Designing a small binder for a PRC-barrel domain

An exposed β-strand poses a particular chemical problem. Its backbone amides and carbonyls are already hydrogen-bonded to water, as are the acidic side chains around it, so a binder must replace the water it displaces while also fitting the hydrophobic groups in between. The site considered here, on a PRC-barrel domain-containing protein from the DPANN group, is such a surface, and the partner is a 93-residue minibinder. All structures and changes in binding described here are computed, not measured.

Target sequence: MASKKFAIAKQLGGKRVITNKGEEIGRLSDMLIEEKSGKIDALLIEPNRESKLARNLATHDKLAIVPYKSVFAVSDVIVVDESLLA

Starting binder sequence: GPPPRRLFRVRLYDEGSEDIIDILIQLKDKSLISEIEERVKNAPDGVWVSMPVTYKGETLAIRAVQEKKRPNEITIELVTVEEAAALAAAEAQ

Predicted complex (target, then binder):
Amino acid sequence: MASKKFAIAKQLGGKRVITNKGEEIGRLSDMLIEEKSGKIDALLIEPNRESKLARNLATHDKLAIVPYKSVFAVSDVIVVDESLLA
Amino acid sequence: GPPPRRLFRVRLYDEGSEDIIDILIQLKDKSLISEIEERVKNAPDGVWVSMPVTYKGETLAIRAVQEKKRPNEITIELVTVEEAAALAAAEAQ
Repeated sequence: MASKKFAIAKQLGGKRVITNKGEEIGRLSDMLIEEKSGKIDALLIEPNRESKLARNLATHDKLAIVPYKSVFAVSDVIVVDESLLA
Repeated sequence: GPPPRRLFRVRLYDEGSEDIIDILIQLKDKSLISEIEERVKNAPDGVWVSMPVTYKGETLAIRAVQEKKRPNEITIELVTVEEAAALAAAEAQ
């Protein structure tokens, strides 16, 4: 079995990203990984244009930045803690 | 101030997701990371480089690129050796 960290990254590919209050903020596109540690720094998502929260997120090349610390759960979708989004 | 963090940007797609995760494990190998950094540093701005990697008994290719405007970020993808050759030929025009 892959380590918990790497198995989570595999499960994240292409999934929708939804807040703990049910708001869909986007769809996973890329990851930023720290070179030295191999830790996931952030998810880069294609933002949902209908989400005010998604529109207010910082961007990297027009993709919205979701800090990995905000990921609350991974199921059929990625659930993020809205209070941890700047 | 503190030195900027160095990041890999990894694109996720259905076929490559598991392989990208396993490549990240290999990238903790300091010699592999150093070789990627050296090759992108020596390449012209925005030009992809590639290098072979053995993964699960197969020879694949790591492709990497760095834009000089983002000196702390390297974009990585994993492809077959055949795909790497075709992409390199197309890029040479």

In the starting model, the binder's first strand and its flanking loops run along target residues 29 to 35, with backbone hydrogen bonds from binder Arg6, Phe8, Val10 and Leu12. Each mutant is made from, and compared with, the running best, which is initially this starting design.

Mutant 1. For the L24V and I25L variant, we'd expect binding to be weaker than the running best's. Both positions lie in the binder's first helix. Val24 still rests against target Ile33, as Leu24 does, while Leu25 grazes target Gly38 where Ile25 has no lasting contact. Binder Tyr13 also picks up target Lys10. The contacts offer no clear reason for the decline, and neither replacement can be blamed alone. The starting design stays.

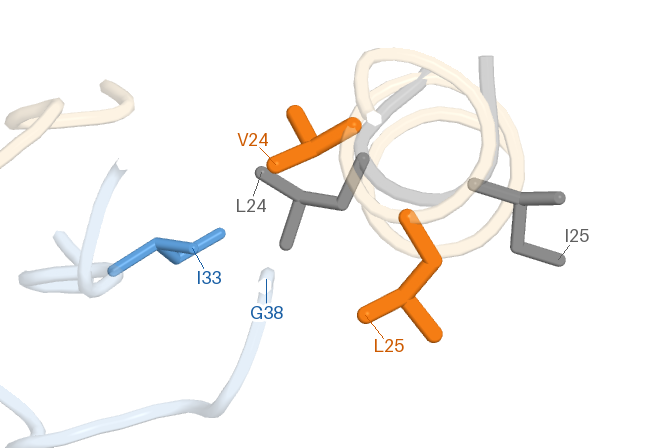
L24V and I25L near target Ile33 and Gly38, with the old binder laid onto the new pose; in close-ups, old side chains are gray, new ones orange and target residues blue. Each close-up shows one of several predicted models, with close polar atoms joined by dashes; a bond that most other predictions lack is treated as absent in the text.

Mutant 2. E18Y, applied to this binder, is predicted to yield a tighter binder of the target. Neither glutamate nor tyrosine at this first-helix position holds a steady target contact, although the binder shifts its placement. Removing a negative charge may help near an acidic site, but no direct contact accounts for the gain. This mutant becomes the running best.

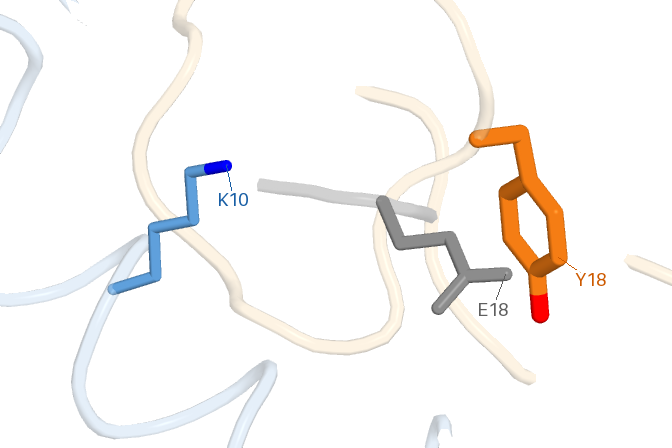
E18Y, shown with target Lys10.

Mutant 3. For E73N, computed binding to the target is much lower. Binder Glu73, on the fourth strand, hydrogen-bonds to His60 in a target loop. With asparagine, which is shorter and uncharged, the complex has no reliable predicted arrangement. Lost reach or lost charge could be responsible, and Glu73 is kept.

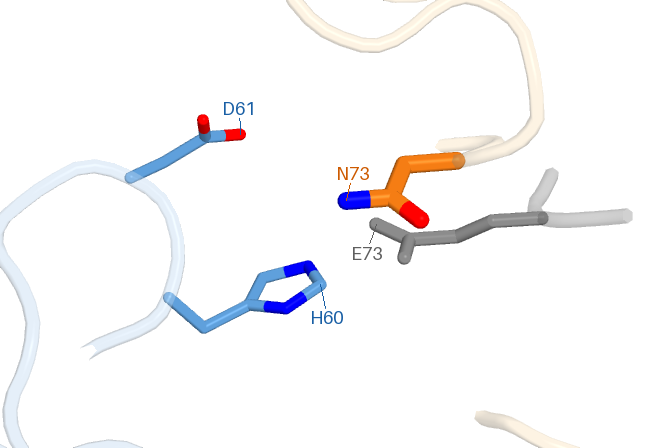
E73N laid onto the earlier design's pose, beside target His60 and Asp61.

Mutant 4. For the L12K variant, we'd expect binding to be far weaker than the running best's. Binder Leu12, in the loop after the first strand, nestles against target Leu28, Asp30 and Met31 and makes backbone hydrogen bonds with Ser29 and Gln11. The lysine mutant cannot be placed with confidence. Despite the nearby aspartate, this spot probably favors a hydrophobic group, since burying a charge means stripping away its water. Leu12 stays.

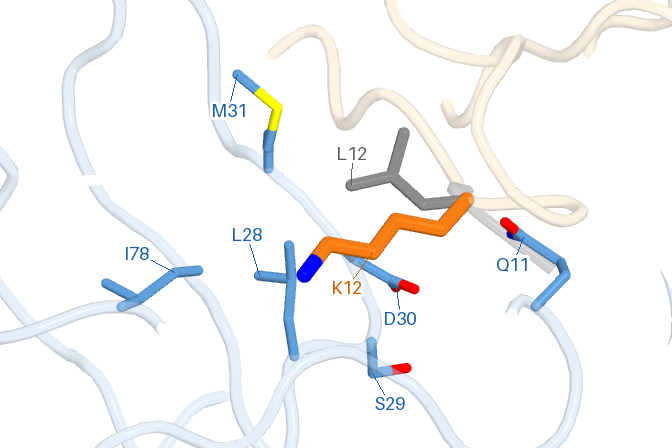
L12K laid onto the earlier design's pose, among target Gln11, Leu28, Ser29, Asp30 and Met31.

Mutant 5. L12F yields what is predicted to be a looser binder of the target. Phenylalanine keeps leucine's contacts with target Leu28, Asp30 and Met31 and the backbone bond to Ser29, and adds packing against Gly13 and Ser29, but the bond to Gln11 goes. The binder moves, with its Arg11 forming a salt bridge to target Asp30 and its Arg5 leaning on Glu34. Extra contacts need not mean a better fit, and the ring may be too bulky here. The running best is unchanged.

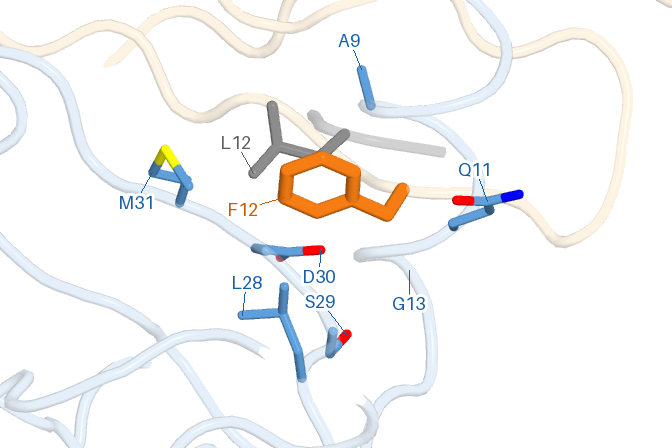
L12F with target Gly13, Leu28, Ser29, Asp30 and Met31.

Mutant 6. For F8N, modelled binding is sharply lower. Binder Phe8 sits in the first strand, pairing its backbone with target Ile33 and lying against Glu35. Asparagine could in principle make the same backbone bond, yet no convincing complex emerges. A small polar side chain, less suited to strands, may fail to hold this segment in shape. Phe8 is retained.

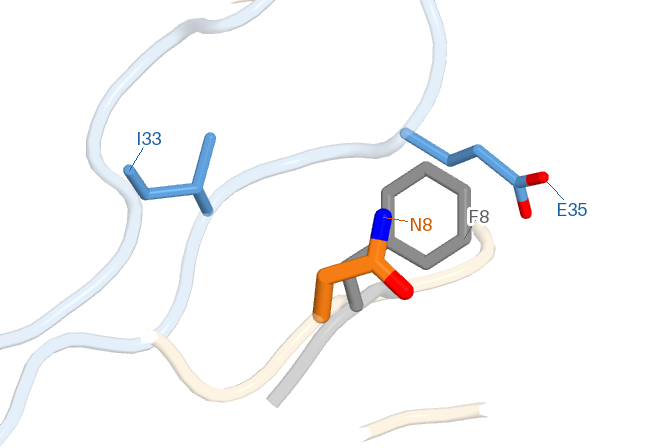
F8N beside target Ile33 and Glu35.

Mutant 7. With R9F, we'd expect much weaker binding than the running best's. Arg9, also in the binder's first strand, forms salt bridges with target Asp30 and Asp61 and lies across Leu32 and Leu44. Arginine suits such a mixed patch because it carries a charged tip on a hydrocarbon stem. Phenylalanine offers the aspartates no charged partner, which may be why the mutant has no dependable binding position. Arg9 remains.

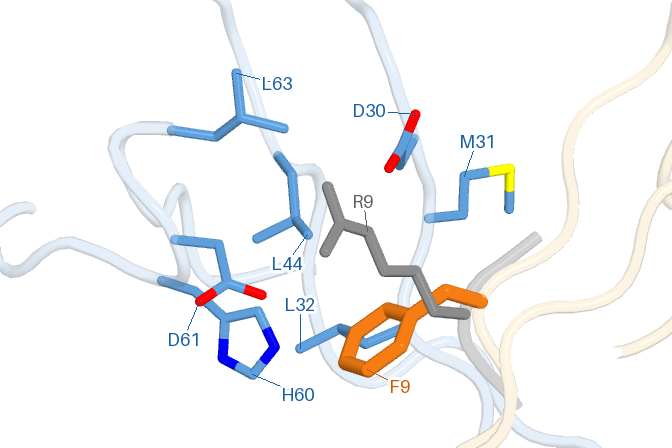
R9F laid onto the earlier design's pose, with target Asp30, Leu32, Leu44 and Asp61.

Mutant 8. V10D, applied to this binder, is predicted to loosen its hold greatly. Binder Val10 pairs its backbone with target Met31 and touches Ile33, whereas the aspartate mutant gives no trustworthy placement. Valine's branched side chain favors strands and suits these hydrophobic neighbors, so a carboxylate plausibly harms both the strand and its packing. The replacement is dropped.

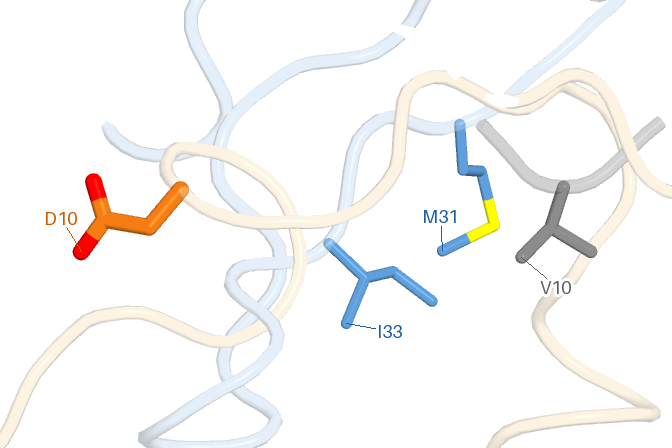
V10D laid onto the earlier design's pose, next to target Met31 and Ile33.

Mutant 9. For E73Q, predicted binding is far lower. Glutamine has about the reach of binder Glu73 and could still hydrogen-bond to target His60, but the position of the binder becomes uncertain, just as with asparagine. Together these mutants suggest that the negative charge matters, whether for the histidine or for the binder's own structure. Glu73 stays.

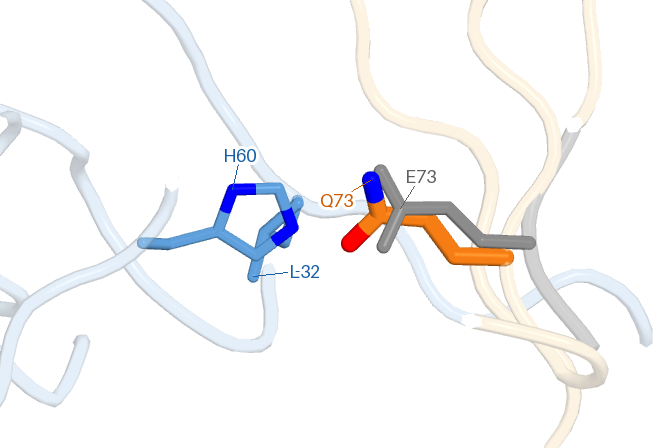
E73Q near target Leu32 and His60.

Mutant 10. For the L24P variant, we'd expect binding to be much weaker than the running best's. Binder Leu24 reaches from the first helix to target Ile33, and with proline the model settles on no credible complex. Proline lacks the amide hydrogen needed within a helix, so it may distort the helix as well as remove leucine's hydrophobic contact. It is not carried forward.

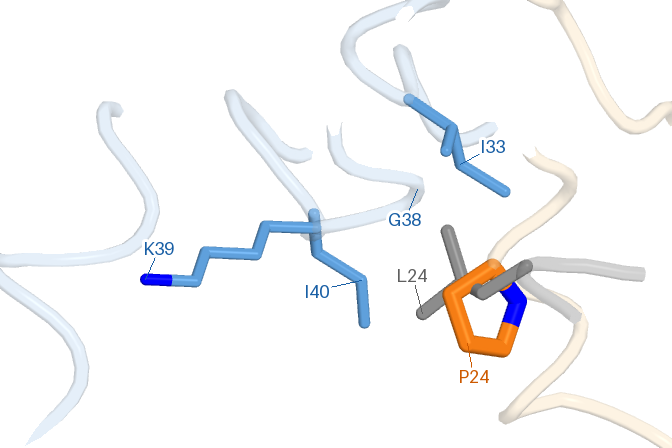
L24P with target Ile33, Gly38, Lys39 and Ile40.

Mutant 11. R5Q is computed to yield a looser binder of the target. Arg5, in the binder's opening loop, forms salt bridges with target Glu34 and Asp41, whereas glutamine only rests against Glu34. The binder shifts, and its Leu12 loses touch with target Asp30. A neutral amide seems a poor substitute for a positive charge beside these carboxylates, and Arg5 is kept.

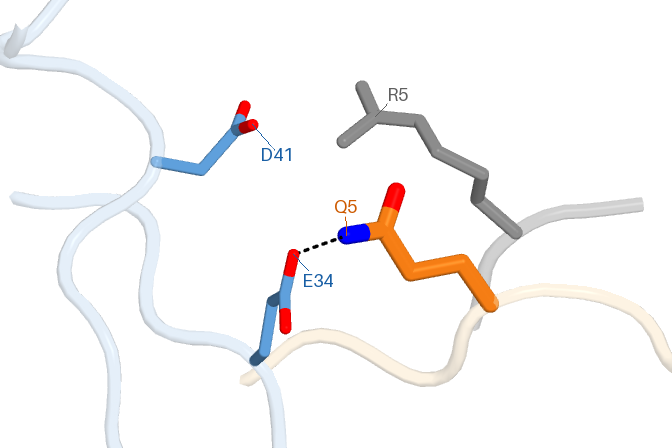
R5Q beside target Glu34 and Asp41.

Mutant 12. For R5K with R6D, predicted binding is greatly reduced. Lys5 is positive but keeps no steady contact in place of Arg5's salt bridges to target Glu34 and Asp41. Asp6 preserves the backbone bond to target Glu35 but loses Arg6's salt bridge and packing there. As the binder moves, its Ile33 also leaves Glu35, though its Arg11 meets target Asp30. Lost charge pairing is a likely cause, but the effects of the two replacements cannot be separated. Neither is kept.

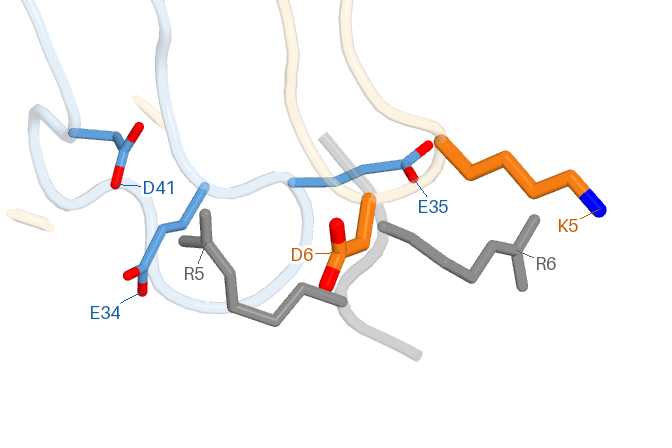
R5K and R6D with target Glu34, Glu35 and Asp41.

Mutant 13. For the L12I and I20M variant, we'd expect binding to be stronger than the running best's. Binder Ile12 keeps leucine's packing on target Leu28, Asp30 and Met31 and the backbone bond to Ser29, gaining packing on Ser29 and losing the bond to Gln11. In the first helix, Met20 gives up Ile20's contact with target Met31. The binder repositions so that its Ile21 meets target Met31 and Ile33 and its Arg11 touches Asp30, while its Val10 leaves Ile33. This repacking may underlie the gain, though neither replacement can take sole credit. Both enter the running best.

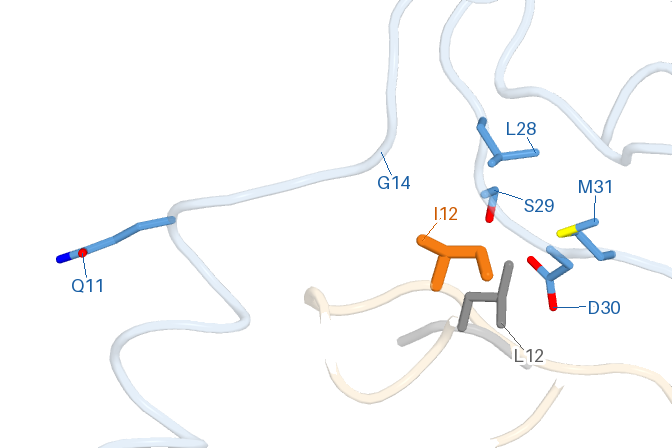
L12I among target Gln11, Leu28, Ser29, Asp30 and Met31.

Mutant 14. G16F, applied to this binder, yields a tighter binder in the prediction. Gly16, in the binder's first helix, has no stable target contact, and phenylalanine only brushes target Lys5. So light a touch explains little, and replacing flexible glycine may instead steady the helix. This mutant is the new running best.

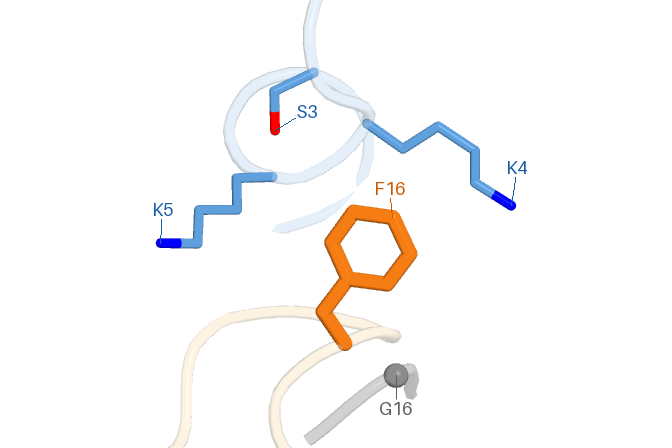
G16F near target Ser3, Lys4 and Lys5.

Mutant 15. For F8L, computed binding is much lower. Leucine preserves binder Phe8's backbone bond to target Ile33 and its packing on Glu35, but binder Leu24 loses contact with target Ile33. Since asparagine also fares badly here, hydrophobicity alone appears insufficient, and the large ring may brace the surrounding packing. Phe8 stays.

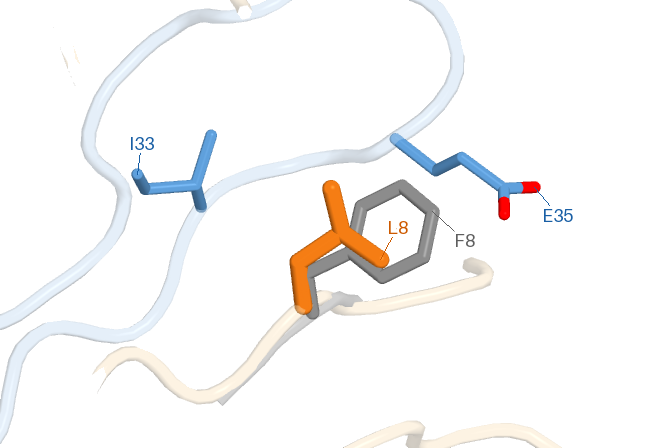
F8L beside target Ile33 and Glu35.

Mutant 16. With I21G, we'd expect binding to be far weaker than the running best's. Binder Ile21 covers target Met31 and Ile33 from the first helix, and glycine touches neither. The binder shifts, bringing its Val10 onto those residues and its Asp14 against target Gly14, but its Leu7, Arg11 and Ile25 part from target Asp41, Asp30 and Ile40, respectively. Glycine probably both leaves a gap and loosens the helix. Ile21 is retained.

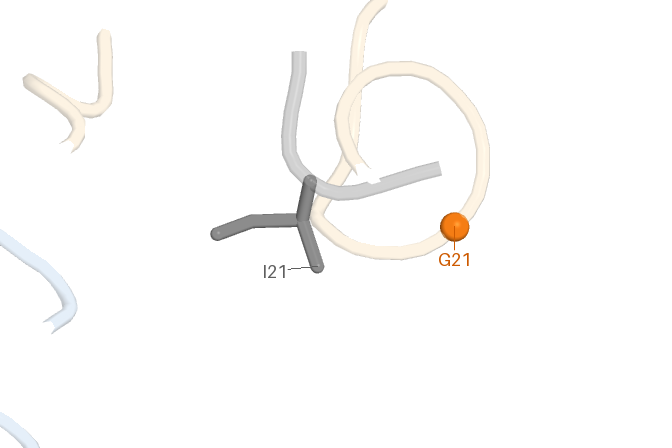
I21G with the old binder laid onto the new pose, where no target residue is close enough to be drawn.

The best design overall is mutant 14, which carries L12I, G16F, E18Y and I20M. It is predicted to bind far better than the starting design, with a confidently modelled interface. In that model, binder Tyr18 rests against target Leu12, and binder Arg11 and Glu83 form salt bridges with target Asp30 and Lys5, respectively.

Final binder sequence: GPPPRRLFRVRIYDEFSYDMIDILIQLKDKSLISEIEERVKNAPDGVWVSMPVTYKGETLAIRAVQEKKRPNEITIELVTVEEAAALAAAEAQ

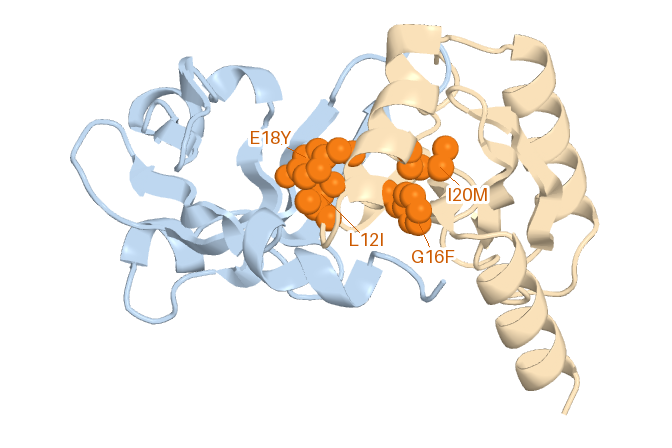
The final complex, with the target pale blue, the binder pale orange and the side chains that differ from the start as orange spheres.

For this target, the predictions favor a binder whose positions 6, 8, 10 and 12 pair through their backbone with target Glu35, Ile33, Met31 and Ser29. Along that stretch they favor an aromatic ring at 8, a hydrophobic strand former at 10 and a medium-sized aliphatic side chain at 12. Arginines at binder positions 5, 6 and 9 meet the target's acidic residues, and glutamate at 73 faces target His60. From the first helix, binder Ile21 and Leu24 cover the hydrophobic patch of target Met31 and Ile33, while aromatic residues at 16 and 18 help for less certain reasons. The predictions argue against charge at binder positions 10 and 12, phenylalanine at 12, a smaller side chain at 8, removing the charge at 5, 9 or 73, and glycine or proline where the helix meets the target.